The site on this glutaredoxin from Hippea poses a problem of mixed chemistry: a binder has to cover a helix bearing phenylalanines and isoleucines, plus the neighbouring strands, while accommodating the lysines and glutamates among them. All structures and binding outcomes here are computed predictions, not measurements.

Target sequence: MKSIKELPETKGKYVLMFVSNHCPYCRQMEKLMKQIEKDYLDKGIEFYVLNISSNPEIATKYNIMSTPLTYFMNGKEVVGKEMGAVSKRAVELELEELLKAGEFIKKIKKLFGFGKG

Starting minibinder, 92 residues: NFSKMAIKEFKKFIKEMKKEGKMPEDPEEVAEKMKKAAELFGGKKLAKKMKKKVEKRLKKRGVTTPEKEKEVVVEMFEDLLEVMEEAAEEAN

Co-folded model of the target and the binder:
Amino acid sequence: MKSIKELPETKGKYVLMFVSNHCPYCRQMEKLMKQIEKDYLDKGIEFYVLNISSNPEIATKYNIMSTPLTYFMNGKEVVGKEMGAVSKRAVELELEELLKAGEFIKKIKKLFGFGKG
Amino acid sequence: NFSKMAIKEFKKFIKEMKKEGKMPEDPEEVAEKMKKAAELFGGKKLAKKMKKKVEKRLKKRGVTTPEKEKEVVVEMFEDLLEVMEEAAEEAN
Repeated sequence: MKSIKELPETKGKYVLMFVSNHCPYCRQMEKLMKQIEKDYLDKGIEFYVLNISSNPEIATKYNIMSTPLTYFMNGKEVVGKEMGAVSKRAVELELEELLKAGEFIKKIKKLFGFGKG
Repeated sequence: NFSKMAIKEFKKFIKEMKKEGKMPEDPEEVAEKMKKAAELFGGKKLAKKMKKKVEKRLKKRGVTTPEKEKEVVVEMFEDLLEVMEEAAEEAN
């Protein structure tokens, strides 16, 4: 997982986990996400962690009330959200939904001749 | 949910094409593509439903001008959106 201090500006697919310094489940979820990341290396999903104790303005701006908090993102779109510690299976289900994001419109764009292909 | 996400993406696509002046202009070509698009979203059942809608649009378009043909194309995109939304509601 890549530690960041600012929200990603990527148009791609990513996981963003908010953590804090006094967070009993954050270490557990970071370990889980590092394991899952290995299974998704070739799927084009970036994995980020942002510590709100080091970035309190982010917590205020996005009304982050508790950690860990995990967003599954396609560009600026929220595809999924998990609050607190969750199972590996719950994360994998969210990632499978994230992989589907944009696939329909990609095919539509190709069909109408607007895609790169 | 895949269906909800696909519908949102399609609404954005229509809006962008209108804004950029990139709407297709041939209703007969668009009609064939609309059937295929419906199949991609909801299978052959949805494709058949969409086929009926686009054929009705082609029969009713009357005297053809460039402006009228563009209107028919826009209507076909809105028809597909409606069919997708209805299918998503029925799955719930």

At the start, binder helix 1 runs along the target helix, with Phe10 and Phe13 both against target Ile108. Binder helices 2 and 4 add packing around target Phe104 and Phe112.

Predicted affinity following Phe10→Met/Phe13→Gln falls sharply relative to the start. Binder Phe10 originally rests on target Phe104 and Ile108, and Phe13 on target Ile105, Ile108, Lys109 and Phe114. The variant cannot be placed reliably on the target. Lost aromatic packing is a plausible cause, though the swaps cannot be judged separately.

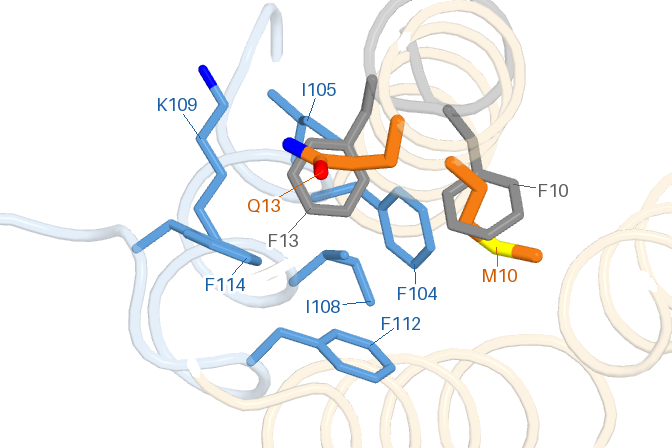
Phe10→Met/Phe13→Gln laid onto the earlier pose near target Phe104, Ile108 and Phe114, with old side chains gray, new ones orange and target residues blue. Throughout, dashed lines are the polar contacts of just the one model drawn; only those that persist from model to model count as bonds in the text.

After Glu9→Asp/Phe41→Ala, the binder is predicted to hold on about as tightly as the start. Binder Asp9 still touches target Ile105, but loses a hydrogen bond to the target Gly102 backbone and sits near the like charge of target Glu77. Binder Ala41 still reaches target Phe104, suggesting that the ring at 41 is dispensable. Neither swap is kept.

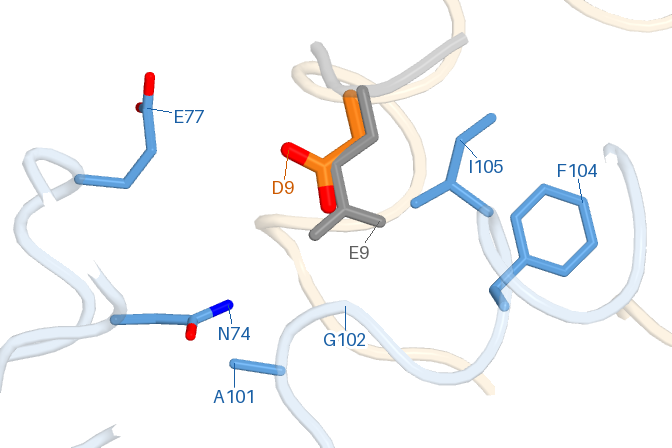
Glu9→Asp beside target Glu77, Gly102 and Ile105.

Met5→Ala seems to enhance predicted affinity over the start. The methionine lies against target Val79 and Ala101. Alanine keeps the Ala101 contact and makes a backbone hydrogen bond to target Glu97, which also gains bonds from binder Ser3 and Lys4. A smaller side chain may let the beginning of helix 1 settle against that carboxylate. This becomes the best design so far.

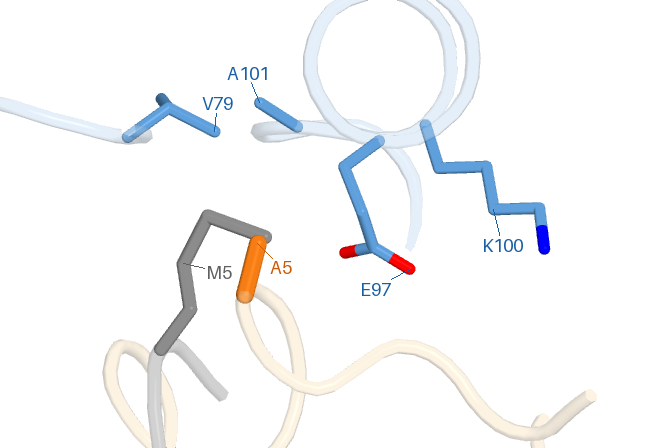
Met5→Ala among target Val79, Glu97, Lys100 and Ala101.

Next is Ser3→Gly/Glu9→Lys, predicted to be far looser than the best design so far. Binder Lys9 forms a salt bridge with target Glu77 but gives up target Gly102 and Ile105, and binder residues 3 to 5 lose their bonds to target Glu97. The new charge pair apparently cannot repay those losses, and glycine may also fray the helix.

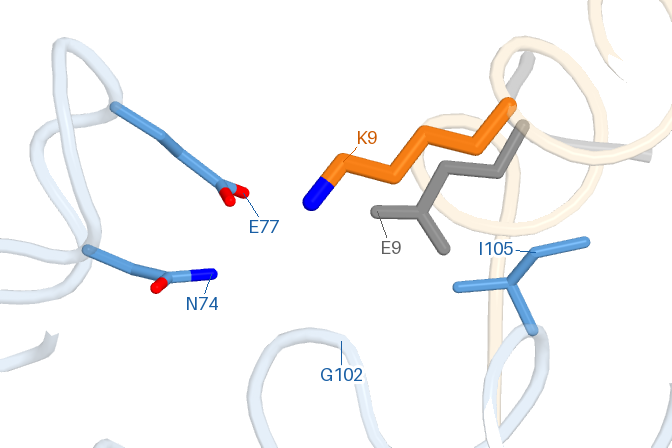
Glu9→Lys near target Glu77, Gly102 and Ile105, with the old binder laid onto the new pose.

With Lys4→Tyr/Phe77→Trp/Met84→Phe, computed affinity drops far below the best design so far. On binder helix 4, the larger side chains keep their respective partners, target Phe112 and Phe104. Binder Tyr4 finds no lasting contact, and the bonds to target Glu97 disappear. Either that loss or crowding from the added bulk could be responsible.

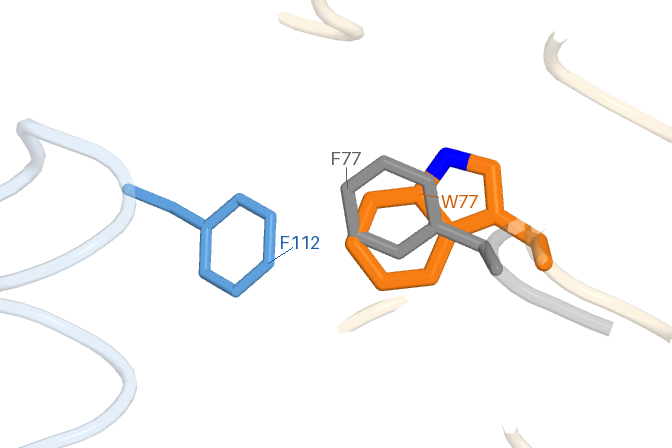
Binder Phe77→Trp beside target Phe112, with the old binder laid onto the new pose.

After Ser3→Met/Lys4→Arg/Val30→Ser, the modelled grip is looser than in the best design so far. The old residues at 3 and 4 hydrogen-bond to target Glu97, while Val30, on binder helix 2, touches target Phe112. None of the replacements engages the target steadily, so the cost may come from both ends of the site.

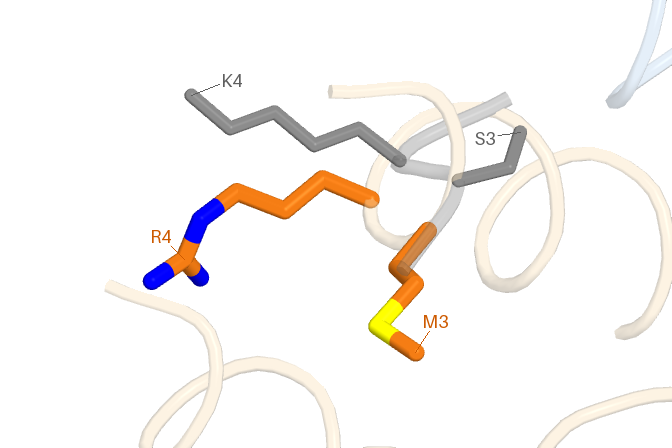
Ser3→Met/Lys4→Arg, with the old binder laid onto the new pose and no target residue near enough to draw.

Asn1→Ser/Lys22→Glu seems to leave predicted affinity intact. Before and after, these binder loop positions only graze target Lys100 and Phe114, respectively, which may be why even a charge reversal matters little. The best design so far still carries Met5→Ala alone.

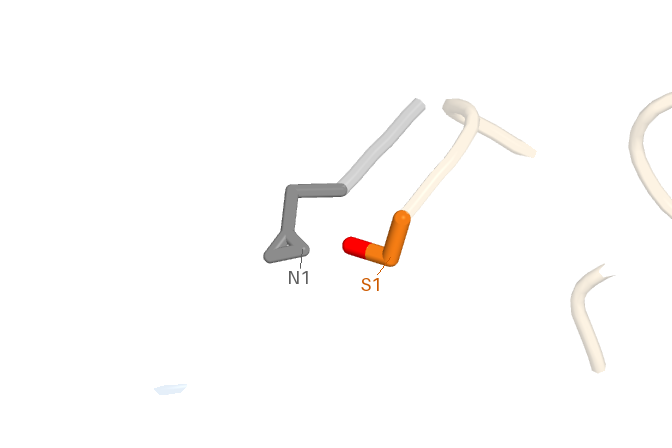
Asn1→Ser, with no target residue near enough to draw.

Then comes Met17→Gly, expected to be looser than the best design so far. Binder Met17, on helix 1, leans on target Phe114, and glycine has no side chain to do so. The distant bonds from binder Lys4 and Ala5 to target Glu97 also go. Lost packing and a more flexible helix are both reasonable explanations.

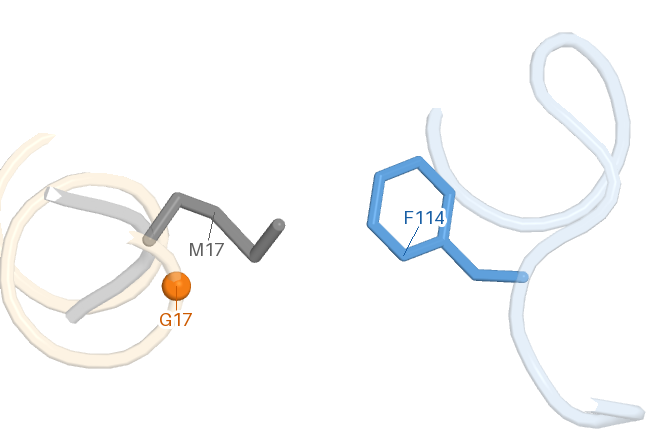
Met17→Gly beside target Phe114.

Following Met17→Leu/Lys33→Arg/Phe41→Leu, predicted affinity decreases greatly against the best design so far. Binder Leu17 and Leu41 retain target Phe114 and Phe104, respectively. Binder Arg33 stays on target Phe112 and trades packing on target Leu111 for a hydrogen bond to its backbone. These local contacts do not explain so large a drop, although the distant bonds to target Glu97 are lost.

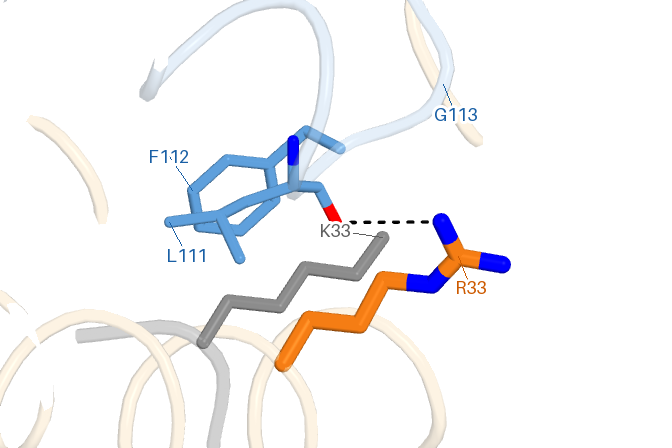
Lys33→Arg near target Leu111, Phe112 and Gly113.

After Lys8→Ile/Glu9→Leu, the binder is predicted to hold on far more tightly than the best design so far. The old residues hydrogen-bond to the target backbone at Val78 and Gly102. Now binder Ile8 covers target Val79, while Leu9 nestles among target Asn74, Glu77, Val79, Ala101 and Ile105, where strands meet helix. Burying hydrocarbon here probably pays better than bonds made by charged groups that must shed water. Meanwhile, hydrogen bonding to target Glu97 shifts to binder Phe2. Both swaps are carried forward.

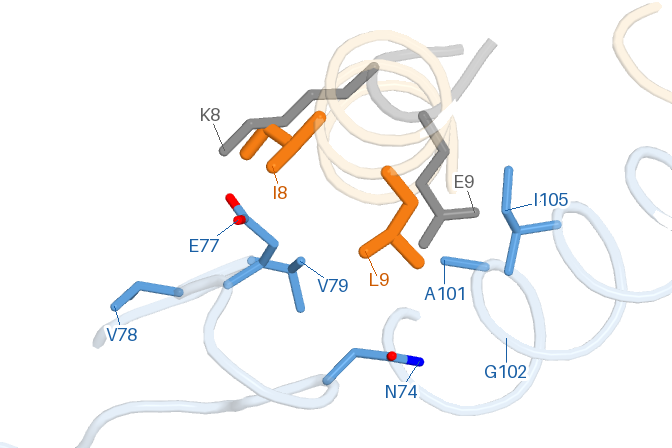
Lys8→Ile/Glu9→Leu among target Asn74, Glu77, Val79, Ala101 and Ile105.

Phe13→Ala seems to diminish computed affinity relative to this new best. The binder's ring spans target Ile105, Ile108, Lys109, Phe112 and Phe114, whereas alanine reaches only Phe114. Other binder residues pick up contacts on this patch, but apparently cannot replace the ring.

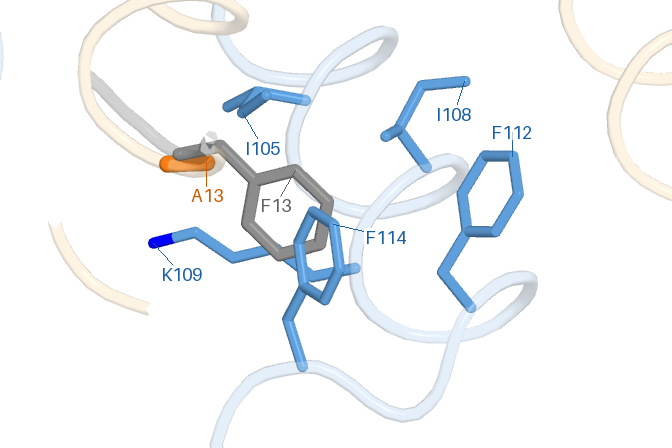
Phe13→Ala facing target Ile105, Ile108, Lys109, Phe112 and Phe114.

For Ala6→Met/Leu9→Val, the prediction is looser binding than the best design so far. Binder Met6 adds target Lys100 to the existing Phe104 contact, but Val9 keeps only target Asn74 and Ala101. The short, branched valine probably underfills the space that leucine occupies, though this design does not isolate it.

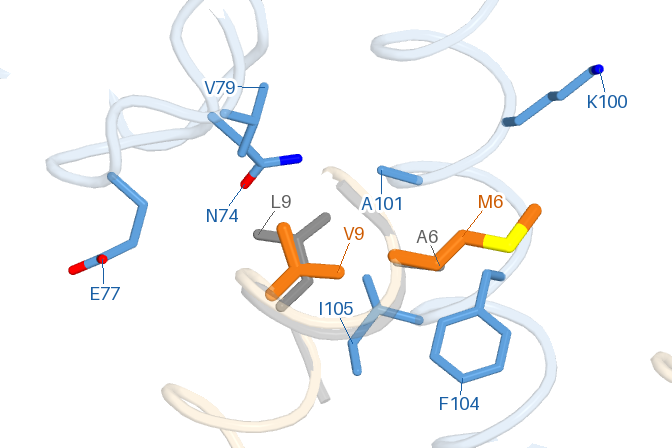
Ala6→Met/Leu9→Val near target Asn74, Val79, Lys100, Ala101 and Phe104.

With Phe2→Ala/Ala6→Met/Lys12→Gly, predicted affinity increases over the best design so far. Binder Ala2 still touches target Glu97 and Lys100, but gives up a backbone hydrogen bond and its reach to target Ala101 and Phe104. Binder Met6 covers those two residues and target Lys100, plausibly taking over from the ring. Binder Gly12 only brushes target Glu77, where the lysine used to rest. No single swap can be credited, and all three are kept.

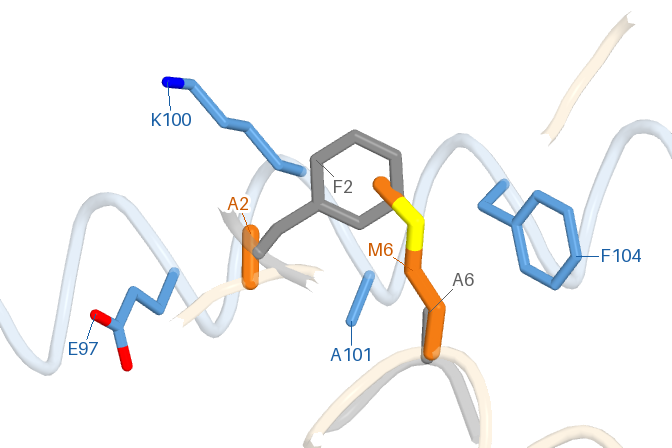
Phe2→Ala/Ala6→Met against target Glu97, Lys100, Ala101 and Phe104.

After Asn1→Arg/Leu9→Glu/Lys33→Phe, the modelled hold is much looser than in the best design so far. Binder Arg1 loses the backbone bond from Asn1 to target Glu97. Binder Glu9 hydrogen-bonds to target Asn74 but puts a charge against target Val79, Ala101 and Ile105, which is probably costly. Binder Phe33 adds a contact with target Ile108, while binder Phe13, Met17 and Lys22 slip off target Phe114.

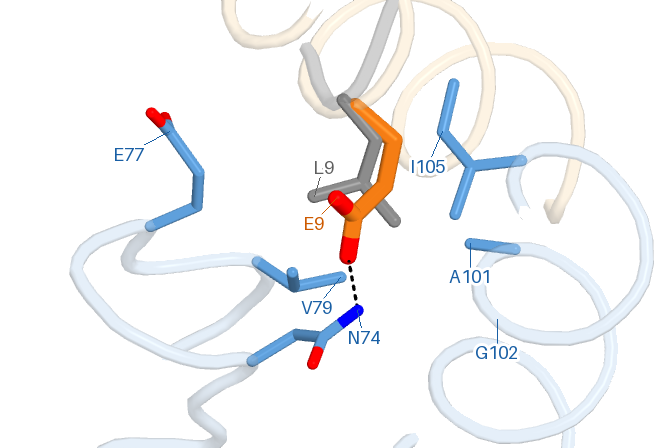
Leu9→Glu among target Asn74, Glu77, Val79, Ala101 and Ile105.

Asn1→Ser/Ala5→Val/Phe10→Ser seems to diminish predicted affinity severely. In the best design so far, these positions meet target Glu97, Val79 and Ile108, respectively, but the variant has no trustworthy bound structure. The earlier design that could not be placed also lacks binder Phe10, which points to that ring without proving its role.

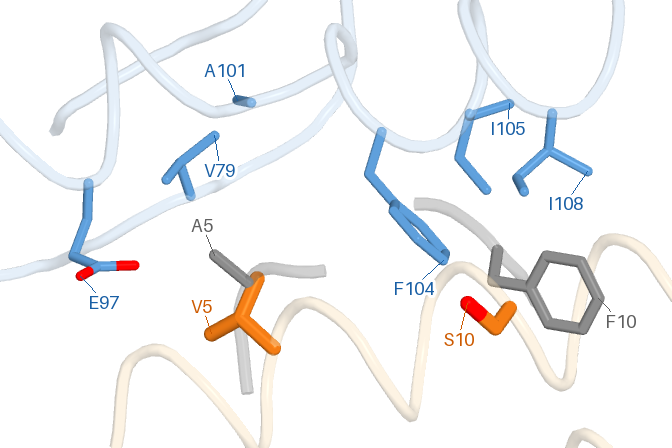
Ala5→Val/Phe10→Ser with target Val79, Glu97, Phe104 and Ile108.

Now take Ala5→Met/Ile8→Lys/Leu9→Glu, expected to be far looser than the best design so far. All three restore starting residues, and all three lose target Val79. Binder Met5 moves to target Glu77, Lys8 has no stable partner, and Glu9 keeps target Ile105 but approaches the negative charge of target Glu77. Lost hydrophobic packing and repulsion probably both contribute.

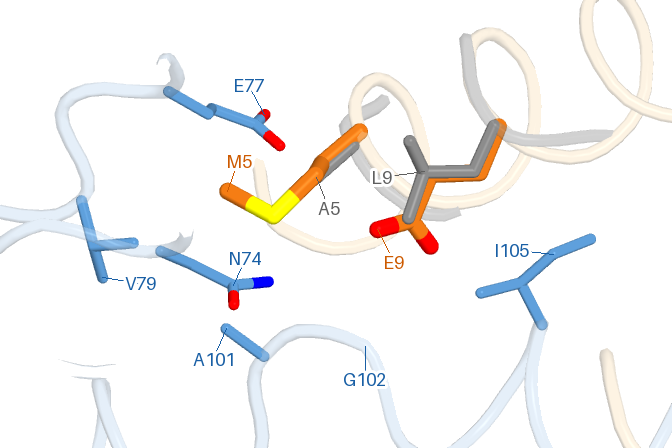
Ala5→Met/Leu9→Glu near target Glu77, Val79 and Ile105, with the old binder laid onto the new pose.

The best design overall carries Phe2→Ala/Met5→Ala/Ala6→Met/Lys8→Ile/Glu9→Leu/Lys12→Gly. Its interface is modelled confidently, and it is predicted to bind far better than the start.

Final sequence: NASKAMIILFKGFIKEMKKEGKMPEDPEEVAEKMKKAAELFGGKKLAKKMKKKVEKRLKKRGVTTPEKEKEVVVEMFEDLLEVMEEAAEEAN

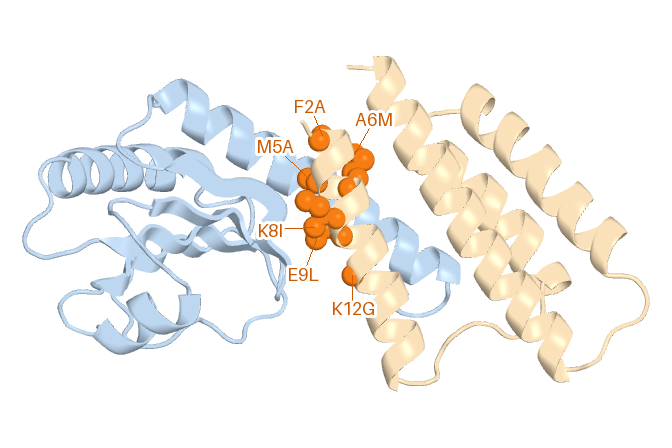
The final complex, with the target pale blue, the binder pale orange and side chains that differ from the start as orange spheres.

For this target, the predictions favor a continuous hydrophobic face on binder helix 1. Ile8 and Leu9 together cover target Val79 and the junction of strands and helix. Position 5 does well small, with the nearby binder backbone free to bond to target Glu97, and Met6 works in the company of Ala2 and Gly12. Farther along, the predictions favor Phe13, probably Phe10, and a side chain such as Met17 over the patch formed by target Ile108, Phe112 and Phe114, with binder helices 2 and 4 packing alongside. They argue against cutting back binder Phe13 or Met17 and, on the evidence of combined swaps, against replacing Phe10 or putting a charged or shorter residue in place of Leu9.